# Shaping a minibinder against a methyltransferase

The target, a methyltransferase or one domain of it: MNAQANAGYFDNIYQQPDPFGYATRWYETRKRDILLATLPRTTFARGWELGCSNGEATRGLAARCDYLLATDMSAAAVEQAKQRVGERSNVEILQACHPQQWPVGSFNLIVLSEIGYYLATAELEDLIVRIQNALTADGLLVACHWKHPFEQAQQDGTEVHACIARLLTLPVAYRYDDSDFVLEAWTAQPLSVAQQEGLR

The starting design, a 78-residue minibinder: GRQRQRQRDKDGDEVEVTLTFDDDNNLSSWEVELLESASGSASSDDVEVIPVFSTDESVLVRVKTPSGNFLRFEFKKQ

Backbone model:
Amino acid sequence: MNAQANAGYFDNIYQQPDPFGYATRWYETRKRDILLATLPRTTFARGWELGCSNGEATRGLAARCDYLLATDMSAAAVEQAKQRVGERSNVEILQACHPQQWPVGSFNLIVLSEIGYYLATAELEDLIVRIQNALTADGLLVACHWKHPFEQAQQDGTEVHACIARLLTLPVAYRYDDSDFVLEAWTAQPLSVAQQEGLR
Amino acid sequence: GRQRQRQRDKDGDEVEVTLTFDDDNNLSSWEVELLESASGSASSDDVEVIPVFSTDESVLVRVKTPSGNFLRFEFKKQ
């Protein structure tokens, strides 16, 4: 295999179709299913997927939101996400570079998946502050990051989640942490699912 | 300057969105008005504005009408 031909392969993921079945890999399906299953509400009024990639999670998130905004800096990723999700009146999929292009208003759900480690610490800190200001009083931030180092990363996923935990003033709602990724959520919502349903 | 658009949802609610831009072509305010109510009893206060999103090229405003439908308004920046 030509090493030079593969050097840009992973950097160009959004420029080409999924040539190795990344959209169908069990690892990706499992991670997406865990993320969706952990959400502590059947429906959120306003969701934002910050960094939607090719839209693998976007369809599932759309089913859990009255309104879903999905953004990504990559036009190619956004185009693939639009194809995957199809037209839905409650979903907006947009190319946007954050923080320069930032939505006005508040969200009950913000998903920050697989983008935090591309940011330098100061950029990540600024993003976290802005995310907290974009959450409603009952809002939930869910973050999910690969833990292992790779060439394009400024820091690893564990460092990203440590930074979020340090700056965010919301308590941890739940965490799933395994050998390869960490999924973590924060909210000021005082009641668990069982409490909201009167089970305790 | 001001830009204005109106749309009607499938149930008959008609909504007008007005955007105001400052001298630097930045969005300074928006207004939403219910011009016609499908039920006959809703008012502009019953129109829910979903987050306004501004890019270099456009401003996107989404609204939820009193009938529960979503309308999408896109205004090109000049």

The site is a stretch of target strands bearing Arg46, Tyr67, Leu69, Glu92 and Leu94, bordered by loops that include Asp66 and Gln101 through Phe107. All structures and outcomes here come from a structural model, and none has been checked by experiment. Each candidate makes one replacement in the baseline, the best design so far.

## Binder strands 3, 5 and 6

Problem: The model cannot place the starting design reliably, so binder Ser28, in strand 3, has no known contacts. Does Ser28→Ala weaken the interaction?

Solution: No, the predicted interaction tightens, and this candidate becomes the baseline. Ala28 has no consistent contact with the target, so any benefit is probably indirect, perhaps through the binder's own fold.

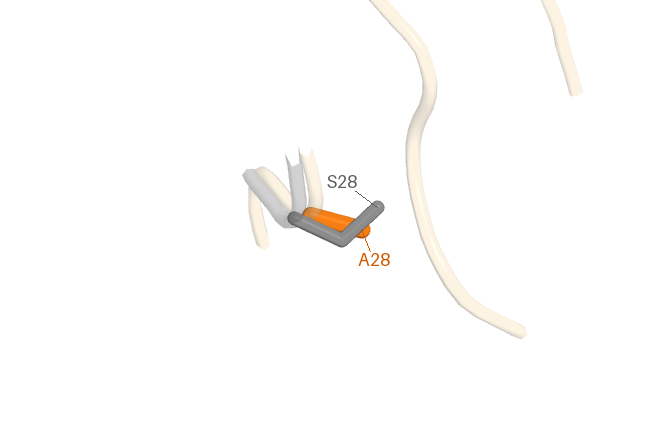
Ser28→Ala, with the old side chain gray and the new one orange; target residues, blue in these close-ups, are too distant to appear. Only one of the repeated predictions is pictured each time, with dashes for its possible hydrogen bonds; the discussion ignores those that don't recur across predictions.

Problem: Binder Arg62, in strand 5, rests against target Tyr67, hydrogen-bonds to the Ser89 backbone and forms a salt bridge with Glu92. How does binding shift, if at all, with Arg62→Ser?

Solution: Predicted binding shifts upward, and Ser62 is carried forward. It touches and hydrogen-bonds to target Tyr67, while binder Pro51 loses contact with target Phe107. A short polar side chain may fit beside Tyr67 well enough to outweigh the lost salt bridge.

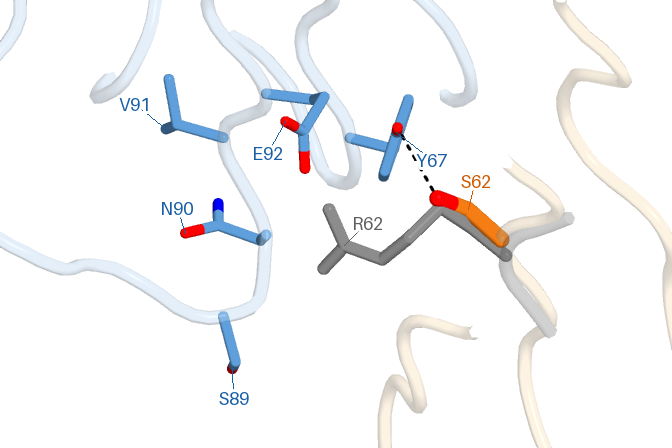
Arg62→Ser near target Tyr67, Ser89 and Glu92.

Problem: Binder Arg72, in strand 6, lies against target Glu92 and pairs with its charge. Is Arg72→Met likely to harm binding?

Solution: Yes, it is predicted to be very harmful, and Arg72 stays. The model no longer settles on a pose. Methionine is long but uncharged, which suggests that this salt bridge matters.

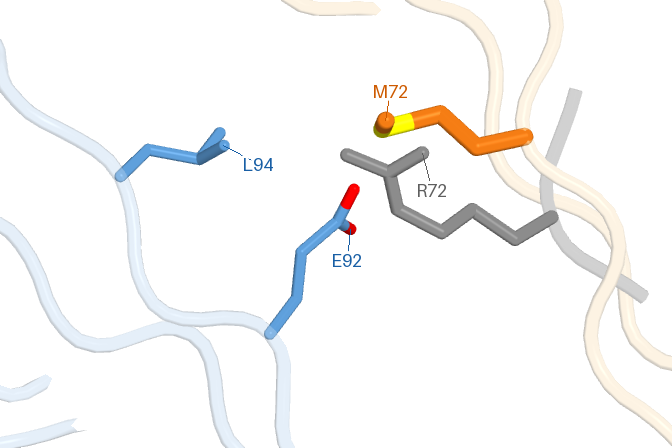
Arg72→Met near target Glu92 and Leu94.

## Along binder strand 4

Problem: Binder Ser54 only grazes target Gln101. Would dropping the Ser54→His candidate mean missing a better binder?

Solution: No, drop it; predicted binding declines steeply, with no reliable pose. The larger ring may be hard to accommodate, but so faint an original contact explains little.

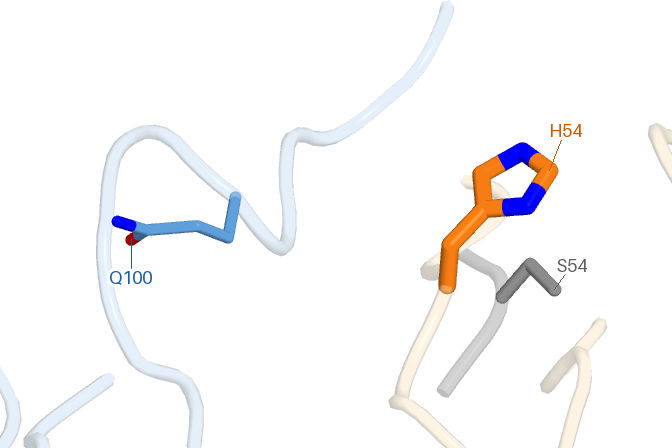
Ser54→His near target Gln100.

Problem: Binder Val49 hydrogen-bonds through its backbone to target Arg46. Would you keep Val49→Met or drop it?

Solution: Drop it; modelled binding suffers badly, and the placement becomes uncertain. Methionine has the same backbone, so the contact does not explain this. Valine's branched side chain favors strands and may help hold this one in shape.

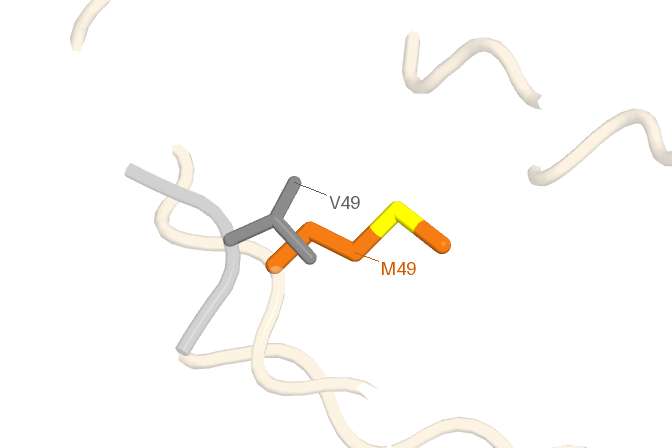
Val49→Met, with no target residue near enough to draw.

Problem: Binder Pro51 sits against target Tyr67. Is Pro51→Asn an upgrade?

Solution: No, it is a large predicted downgrade, and the baseline stands. No dependable pose emerges. A polar amide may be a poor substitute for proline's nonpolar ring against this surface.

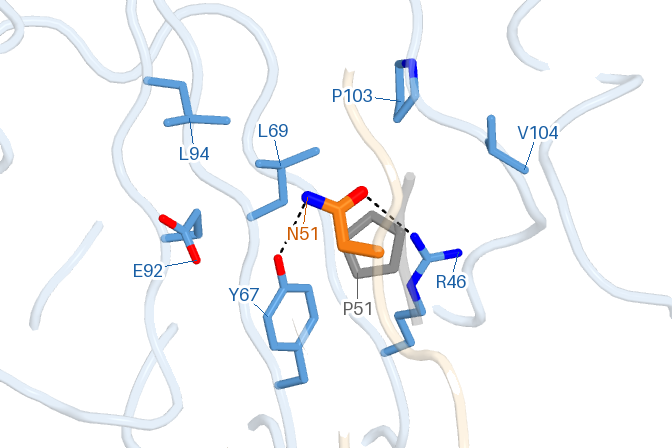
Pro51→Asn near target Tyr67, Leu69, Leu94 and Pro103.

Problem: Binder Pro51 therefore still rests on target Tyr67. Does Pro51→Met weaken the interaction?

Solution: No, the predicted interaction tightens greatly, giving a new baseline. Met51 packs against target Leu69 and Pro103, while binder Phe53 lets go of target Leu69 and Thr71. A flexible hydrophobic side chain probably reaches a nonpolar patch that proline misses.

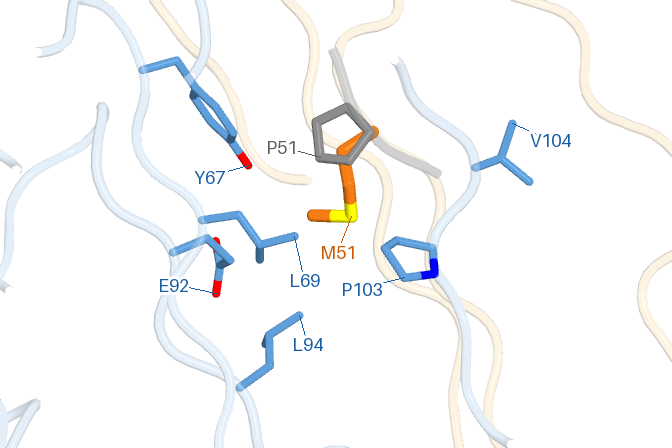
Pro51→Met near target Tyr67, Leu69, Leu94 and Pro103.

Problem: Binder Glu48 forms a salt bridge with target Arg46. Which way, if any, does Glu48→Phe move binding?

Solution: Sharply downward in the prediction, so Glu48 remains. The model cannot position this candidate with confidence. Phenylalanine offers Arg46 no opposite charge, which is the likely cost.

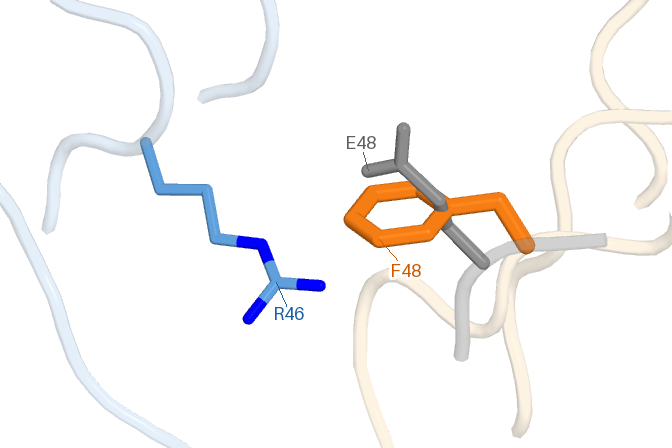
Glu48→Phe beside target Arg46.

Problem: Binder Ile50 leans on target Arg46 and Tyr67. Is Ile50→Lys likely to be harmful?

Solution: Yes, it is predicted to harm binding, and Ile50 stays. Lys50 keeps both contacts, adding a backbone hydrogen bond to target Arg46 and a salt bridge with Asp66. But binder Glu48 loses its bridge to Arg46 and approaches the like-charged Asp66, while binder Met51 trades target Leu69 and Pro103 for Tyr67 and Glu92. The new charge pair seems to come at the expense of better contacts.

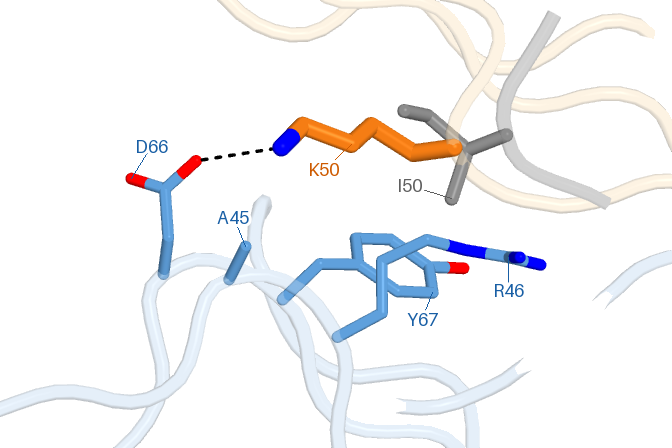
Ile50→Lys near target Arg46, Asp66 and Tyr67.

## Around target Tyr67 and Leu69

Problem: Binder Ser62 touches and hydrogen-bonds to target Tyr67. If we set Ser62→Asn aside, do we miss a better binder?

Solution: Yes, keep it; it is predicted to bind better and becomes the baseline. Asn62 preserves the Tyr67 contacts and also hydrogen-bonds to target Glu92. Its amide apparently reaches both partners without arginine's bulk.

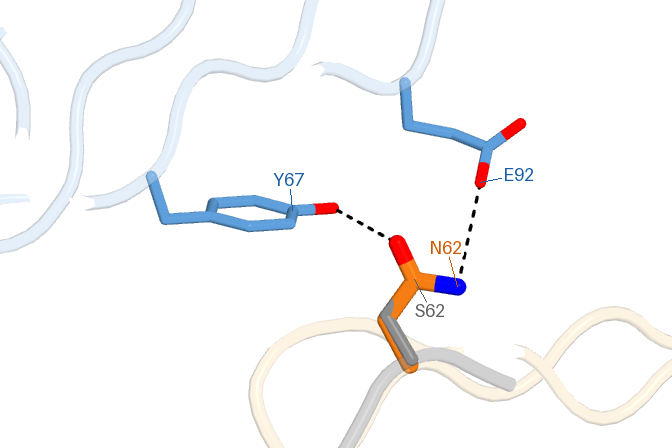
Ser62→Asn with target Tyr67 and Glu92.

Problem: In this baseline, binder Met51 nestles against target Leu69, Leu94 and Pro103. Should we keep or drop Met51→Asn?

Solution: Drop it; computed binding suffers greatly. Asn51 touches only target Tyr67. Binder Glu48 loses its salt bridge, Ile50 swaps packing for a backbone hydrogen bond to target Arg46, and binder Leu60 leaves target Glu92. New contacts, from binder Val52 to target Val104 and binder Phe70 to target Ser89, do not compensate. Asparagine again seems too short and polar for the hydrophobic patch.

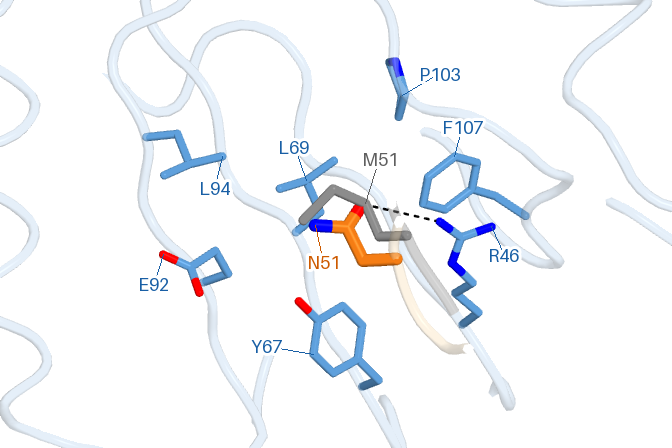
Met51→Asn near target Tyr67, Leu69, Leu94 and Pro103.

Problem: Binder Met51 still covers target Leu69, Leu94 and Pro103. Is Met51→Tyr an upgrade?

Solution: No, the model calls it a downgrade, and Met51 stays. Tyr51 hydrogen-bonds to target Tyr67 and touches it, Leu69, Glu92 and Phe107, but misses Leu94 and Pro103. Binder Asn62 also loses its hydrogen bond to Glu92. The rigid ring probably cannot settle where methionine does.

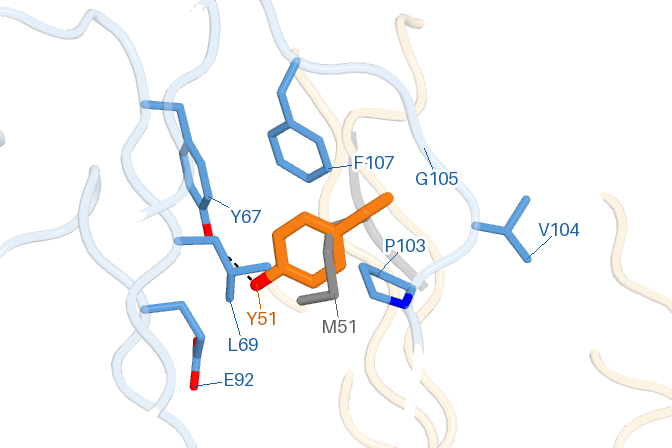
Met51→Tyr near target Tyr67, Leu69, Glu92 and Phe107.

## Around target Leu94 and Pro103

Problem: Binder Phe53, in strand 4, packs against target Leu94, Ala96, Gln101, Trp102 and Pro103. Does Phe53→Pro weaken the interaction?

Solution: Yes, it weakens the predicted interaction severely, leaving no trustworthy pose, and is discarded. Proline removes the large ring and also the backbone NH that strands use for pairing. Either loss could matter.

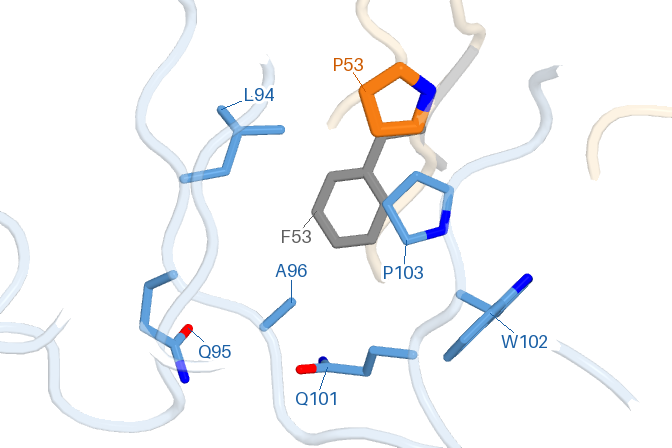
Phe53→Pro, laid onto the baseline's pose, near target Leu94, Ala96, Trp102 and Pro103.

Problem: Binder Phe53 retains those contacts with target Leu94, Ala96 and Gln101 through Pro103. Can you tell how binding shifts, if at all, with Phe53→Ser?

Solution: It shifts far downward in the model, which again finds no secure placement, so Phe53 stays. Serine has an ordinary backbone, so losing hydrophobic bulk appears to be enough to do the damage.

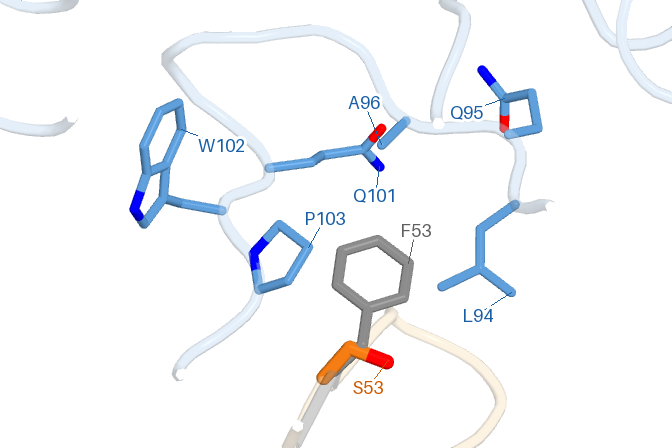
Phe53→Ser, laid onto the baseline's pose, near target Leu94, Ala96, Trp102 and Pro103.

Problem: Binder Leu60, in strand 5, lies against target Glu92 and Leu94. Is Leu60→Ile likely to harm binding?

Solution: No, it is predicted to be about neutral, and the baseline keeps Leu60. Ile60 touches the same residues, and binder Asp56 gains a hydrogen bond to target Gln101 with no evident benefit. Similar size and hydrophobicity probably make the two interchangeable here.

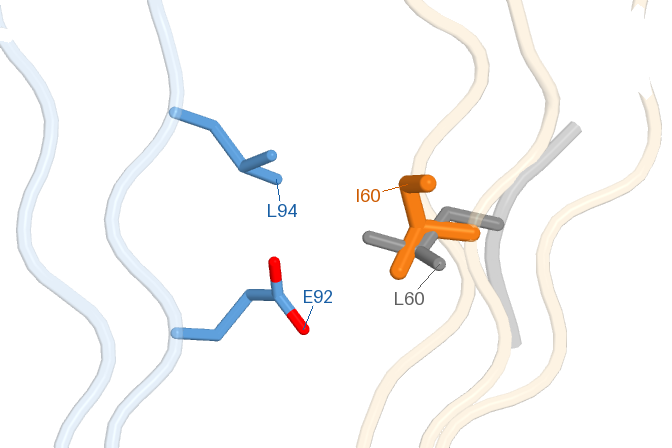
Leu60→Ile with target Glu92 and Leu94.

Problem: Binder Phe53 sits among target Leu94, Ala96, Gln101, Trp102 and Pro103. Would passing over Phe53→Met cost us a better binder?

Solution: No, it is predicted to bind about the same, and Phe53 is retained. Met53 keeps all that packing except against target Gln101, which now hydrogen-bonds to binder Asp56. The position seems to need a sizeable hydrophobic side chain, though not necessarily an aromatic one.

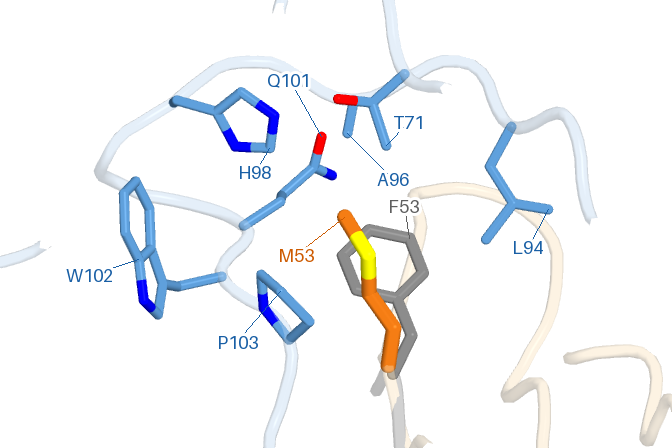
Phe53→Met near target Leu94, Ala96, Gln101, Trp102 and Pro103.

## The whole interface

The best design carries Ser28→Ala, Pro51→Met and Arg62→Asn, the last reached by way of serine. It has a confidently modelled interface and is predicted to bind far better than the start.

Its sequence: GRQRQRQRDKDGDEVEVTLTFDDDNNLASWEVELLESASGSASSDDVEVIMVFSTDESVLVNVKTPSGNFLRFEFKKQ

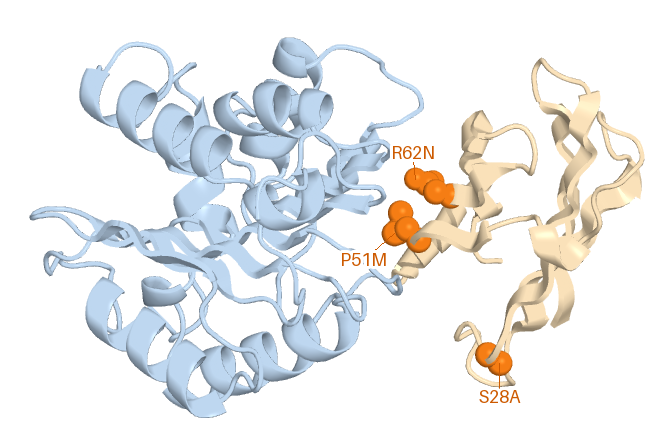
The final complex, with the target pale blue, the binder pale orange and the side chains that differ from the start as orange spheres.

The predictions favor a hydrophobic center on binder strand 4: flexible methionine at 51 against target Leu69, Leu94 and Pro103, and phenylalanine or methionine at 53 against Leu94, Ala96, Trp102 and Pro103. Leucine or isoleucine serves alongside at binder position 60. Between the central pair, binder Val52 makes a backbone-to-backbone hydrogen bond with target Val104. That contact is untested by replacement, as are binder Trp30 on Val104 and binder Phe70 on target Asp66, Tyr67 and Asn90.

Around this center, the model prefers matched polar partners: binder Glu48 for target Arg46, binder Arg72 for target Glu92, and a compact asparagine at binder position 62 linking Tyr67 and Glu92. It also favors binder Ile50 against Arg46 and Tyr67, and keeping Ala28, Val49 and Ser54, although contacts do not explain those three.

The predictions argue against uncharged substitutes at binder positions 48 and 72, lysine at 50, proline, asparagine or tyrosine at 51, and proline or serine at 53. On this target, an added salt bridge or hydrogen bond is not expected to pay if it pulls position 51 away from its hydrophobic patch.